The target, a DUF3225 domain-containing protein from an unclassified Pantoea: MIMNDPKTVREITDIVKAYDKALIENDLDAINAFFLNSEEIVRYGPNENLYGAKAIAAFRAARPAGPKPRSVTAIHVIVTGKDHAIAHTEFFTPDSDKCGRQTQCWSRFPDGWKIIGAHVSYIS

The starting design, a 69-residue minibinder: QKEFDENGAFFDPELREKLLKLAFKFQEMSYKPKTKEEKYALHKAFAEKYREFREDHGIPPSSSDEDFQ

The site ran from a target helix bearing D20, K21, I24 and E25, across the P69 loop and the strands carrying T73 and F92, to a loop holding P94 and D97. The binder laid its first helix against the target helix and its second across the strands, while its tail reached toward target F59, R60 and Q102. All structures here were computed, and every change in binding reflects how a prediction model rated that variant's interface, not a measurement.

The first mutant was F24P, in the binder's first helix, where the phenylalanine packed against target K21, I24 and E25. It was predicted to bind far worse, and no reliable pose emerged. Proline gives up the broad aromatic surface and lacks the amide hydrogen a helix needs, so it probably damaged both the contact and its support.

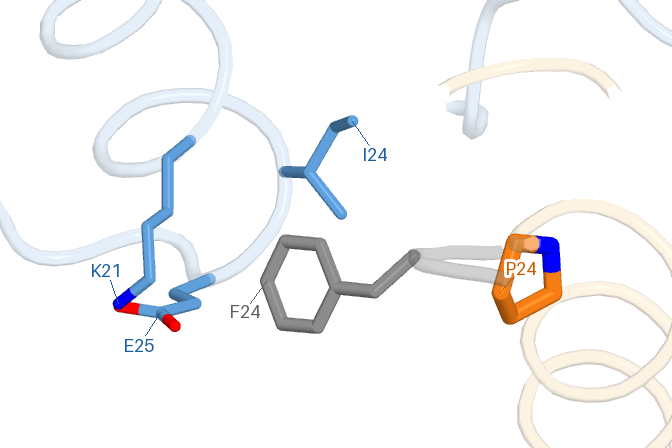
F24P beside target K21, I24 and E25, with the old side chain gray, the new one orange and target residues blue. The close-ups each come from a single predicted structure, whose polar contacts are dashed; a bond that most other predictions lack is treated as absent in the text.

Y50A, in the second helix, replaced a tyrosine that rested on target P94. Computed binding fell steeply, and the model could not place the binder with confidence. Aromatic rings sit well against proline, and a methyl group presumably could not stand in for the tyrosine side chain.

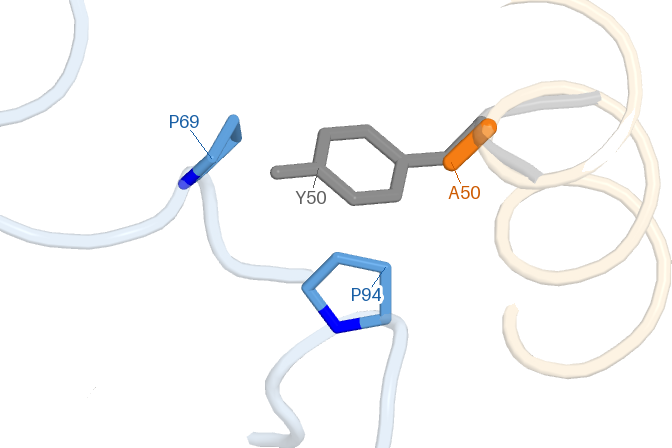
Y50A, overlaid on the template's pose, with target P69 and P94.

K36I exchanged a second-helix lysine that formed a salt bridge with target E90. This mutant was predicted to bind much worse and had no convincing pose. Isoleucine cannot pair with a carboxylate, and its branched side chain may also have suited the helix poorly here.

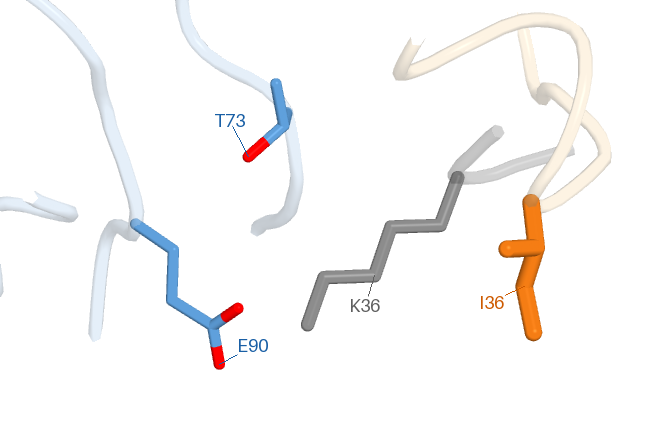
K36I, overlaid on the template's pose, with target T73 and E90.

S30G removed a first-helix side chain that only grazed target V72. Computed binding went up, and the mutant became the template. The glycine made the same glancing contact, so the interface offered no clear explanation, though the extra room may have let neighboring residues settle.

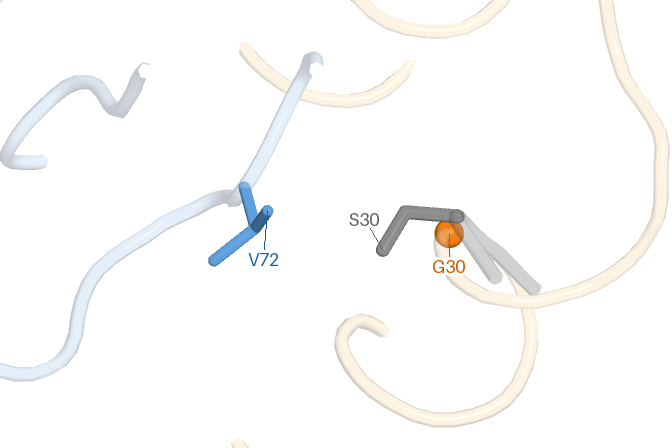
S30G with target V72.

F46I+A47S altered adjacent residues of the second helix, where the phenylalanine lay on target P69 and P94 and the alanine on P94. The pair was predicted to bind worse. In a shifted pose, I46 met target S71 and S47 hydrogen-bonded to target D97. Binder F10 moved onto target P94 and D95, but the first helix lost contacts with target E25 and D20. Giving up nonpolar packing on the prolines was a plausible cost, although neither substitution could be blamed individually.

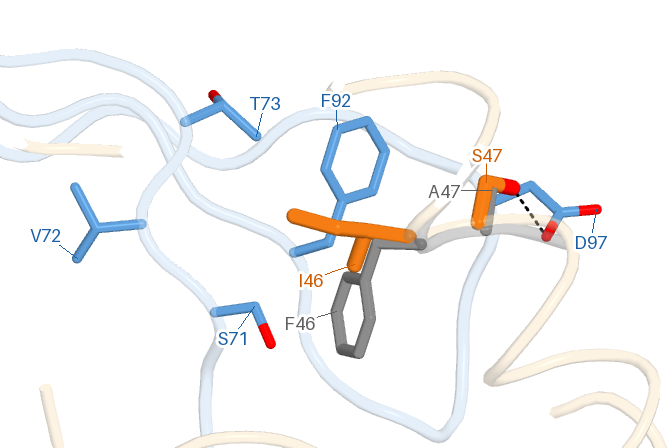
F46I+A47S with target S71, V72, T73, F92 and D97, the old binder overlaid on the new pose.

R54A shortened a second-helix arginine that had no consistent contact with the target. Computed binding went down. The alanine made no contact either, so any cause was probably indirect, perhaps a loss of support within the binder or of longer-range attraction to target D95.

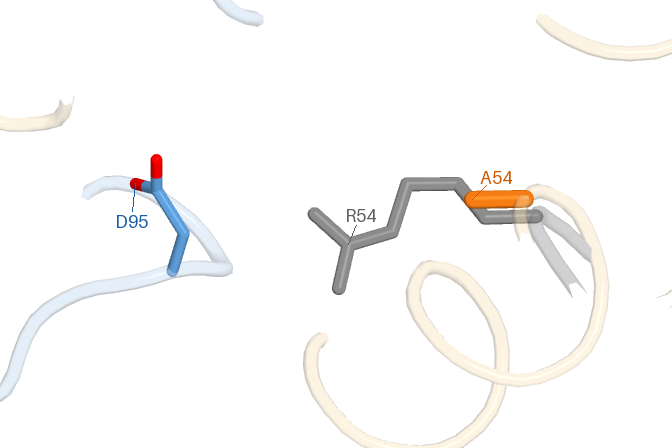
R54A with target D95.

In K39R, the residue replaced was a second-helix lysine packed against target T73. Predicted binding dropped sharply, even though the arginine kept the charge, still touched T73 and reached target A74 as well. The contacts did not account for this, but the broad guanidinium group may have fitted less well than the slender lysine.

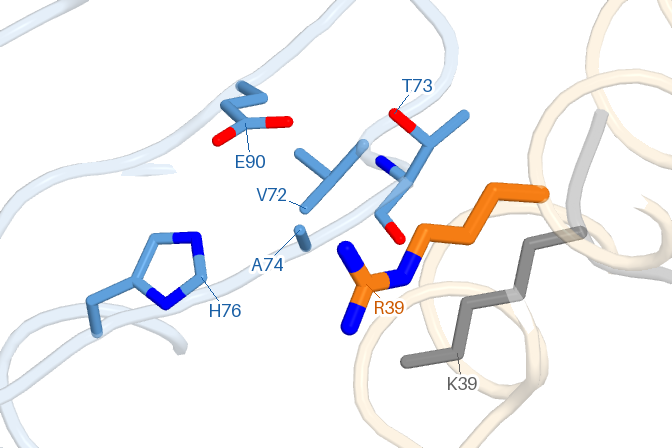
K39R with target V72, T73, A74, H76 and E90.

F68M changed the tail phenylalanine, which packed against target F59, R63, G66 and P67 and hydrogen-bonded through its backbone to target R60. Computed binding stayed about level, and the template was retained. Methionine preserved all those contacts and added packing on R60, suggesting that the position did not require an aromatic ring.

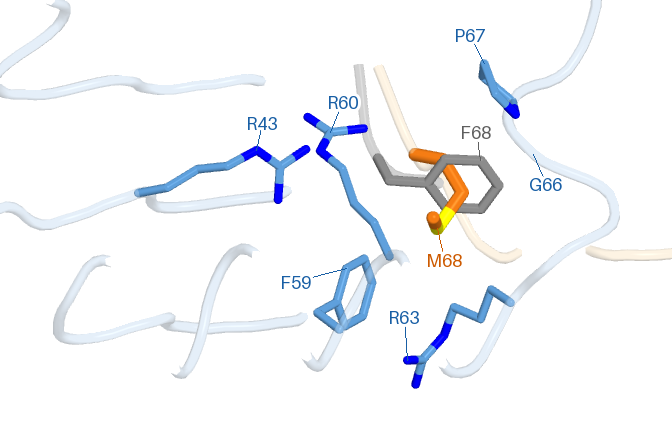
F68M with target R43, F59, R60, R63, G66 and P67.

E66D trimmed a tail glutamate that had paired with target R63 in the starting design but had no steady partner in the template. The mutant was predicted to bind about as well and was not kept. The aspartate brushed target N47 and R63, while binder H43 lost a hydrogen bond to target D97. In this pose, the length of the acidic side chain apparently mattered little.

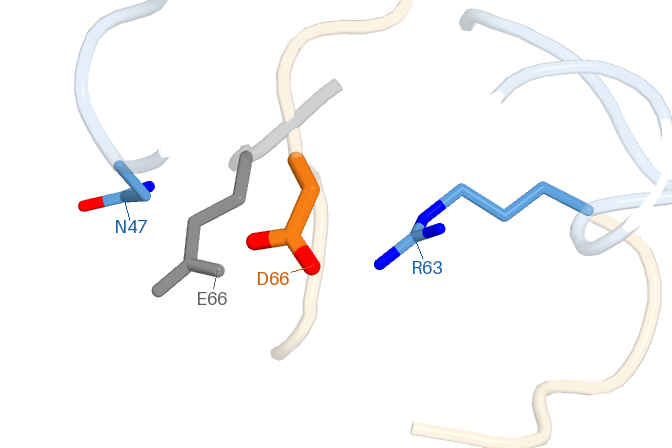
E66D with target N47 and R63.

K39S returned to the binder lysine lying on target T73. Computed binding went down heavily, leaving no trustworthy pose. Serine has neither the reach nor the charge of lysine. Taken with the arginine result, this suggested that the position needed lysine's particular shape, and that positive charge alone was insufficient.

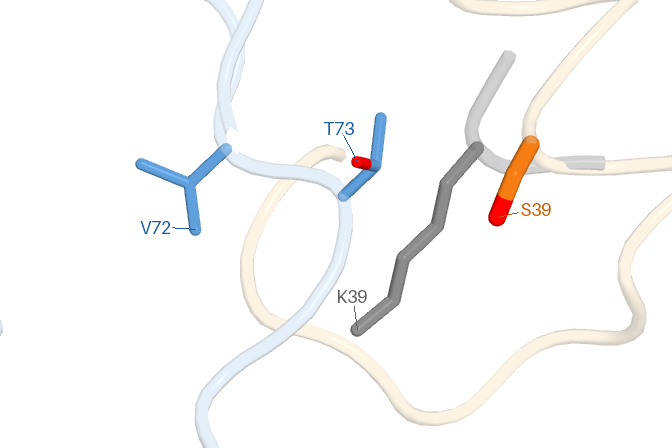
K39S, overlaid on the template's pose, with target V72 and T73.

Q69R replaced the binder's C-terminal residue, which packed on target F91, hydrogen-bonded to target R70, and made backbone hydrogen bonds to target Y19 and Q102. It was predicted to bind far worse, with no dependable placement on the target. A longer, positively charged side chain beside R70 would probably be repelled and crowded, dislodging the backbone bonds too.

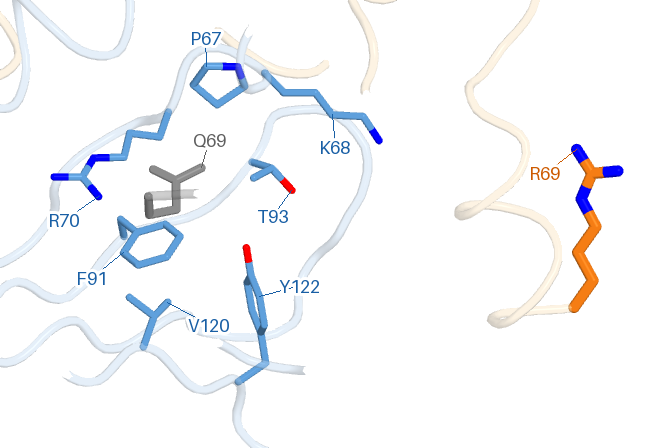
Q69R, overlaid on the template's pose, with target P67, K68, R70, F91, T93, V120 and Y122.

F68A stripped the ring from the tail residue that lay against target F59, R63, G66 and P67. Computed binding rose, and this substitution joined S30G in the template. The alanine still touched F59, and its backbone now hydrogen-bonded to target R43. Binder D65 gained a salt bridge with target K98 and a backbone hydrogen bond to target S96. Since methionine had made little difference, it seems that shedding bulk freed the tail to find better polar partners.

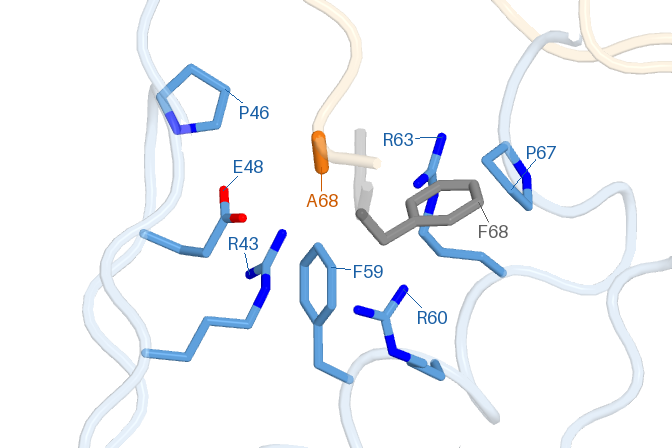
F68A with target R43, P46, E48, F59, R60, R63 and P67.

F11I+L19F combined a change in the binder's N-terminal loop, where F11 touched target A65, with one in the first helix, where L19 touched target P69. The double mutant was predicted to bind better and was carried forward. The pose shifted, leaving I11 without a steady contact while F19 spread across target I24, P67 and P69. Binder F4 settled on target G66 and P67, and the backbone of binder N7 bonded to target N26, although binder R16, S62 and S64 each lost a hydrogen bond. The larger ring at 19 plausibly covered the nonpolar patch better, but neither substitution was tested alone.

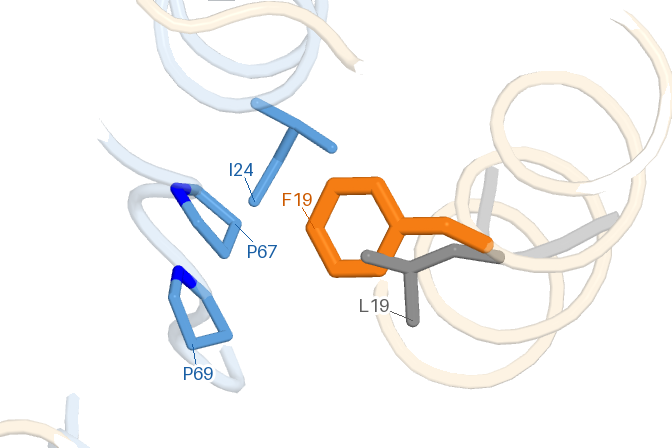
L19F with target I24, P67 and P69, the old binder overlaid on the new pose.

Y50F removed only the hydroxyl from the second-helix tyrosine, which by then packed on both target P69 and P94. The result was a large fall in computed binding. The pose changed, the ring moved to target S71 and F92, and binder F4 and N7 left their newly gained contacts. Alanine had also fared badly, so the whole tyrosine appeared to matter. Its hydroxyl showed no hydrogen bond to the target and may instead have held the ring in position within the binder.

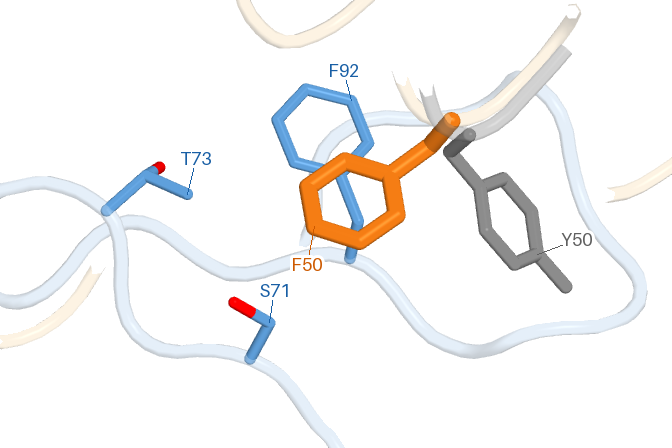
Y50F with target S71, T73 and F92, the old binder overlaid on the new pose.

N7A changed the N-terminal loop residue whose backbone hydrogen-bonded to target N26. This one was predicted to bind worse. The bond disappeared, along with the packing of binder F4 and F10 on target P67, despite new contacts from binder R16 and D67. Alanine can make the same backbone bonds, so the asparagine probably served by shaping the loop.

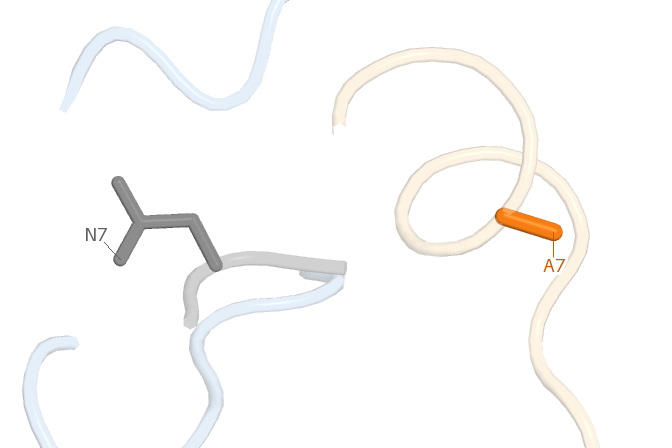
N7A, with the old binder overlaid on the new pose and no target residue close enough to draw.

F26Y added a hydroxyl to a first-helix phenylalanine that lightly touched target V72. Computed binding went down by a wide margin. The tyrosine had no steady target contact, and the pose shifted much as it had with Y50F, moving binder F4 from target G66 and P67 to P94 and D95. The added polar group may have disturbed packing between the binder's own helices.

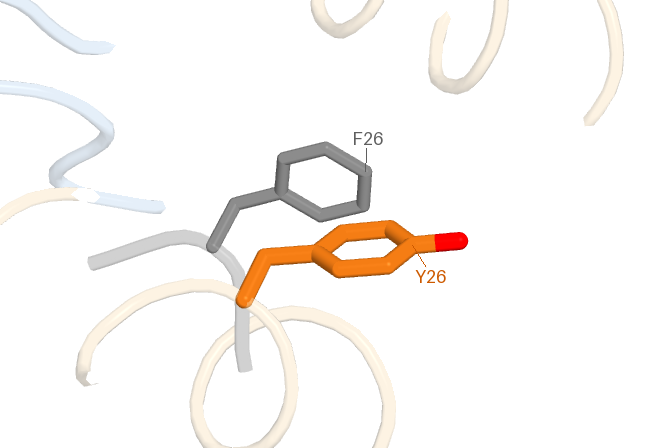
F26Y, with the old binder overlaid on the new pose and no target residue close enough to draw.

The best design carried F11I+L19F+S30G+F68A. It had a confidently modelled interface and was predicted to bind far better than the starting design.

Its sequence: QKEFDENGAFIDPELREKFLKLAFKFQEMGYKPKTKEEKYALHKAFAEKYREFREDHGIPPSSSDEDAQ

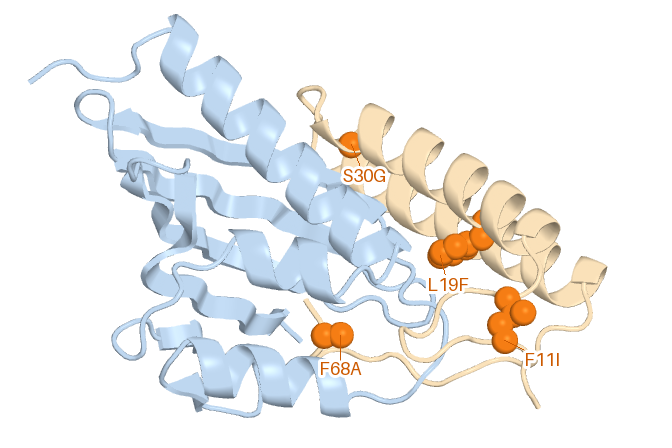
The whole final complex, with the target pale blue, the binder pale orange and the side chains that differ from the start as orange spheres.

Overall, the predictions favored aromatic cover for the target's I24 and its prolines P67, P69 and P94, supplied by binder F19, F24, F46 and specifically tyrosine at 50, with F4 and F10 contributing from a loop that preferred asparagine at 7. Along the strands they favored lysine at binder 36 and at 39, the latter ending up on target T73 and paired with E90. In the tail they favored a small residue at 68 and a terminal glutamine bonded into the pocket around target Y19, R70 and Q102, while the acidic residues before them paired with target R63, K68 and K98. Glycine was preferred to serine at binder 30.

The changes to avoid, by the same predictions, were proline at 24, arginine at 39 or 69, and loss of either lysine. Binder F26 and R54 were also best left alone despite making little or no contact with the target. Even one hydroxyl, added at 26 or removed at 50, was enough to shift the modelled pose and sharply lower computed binding.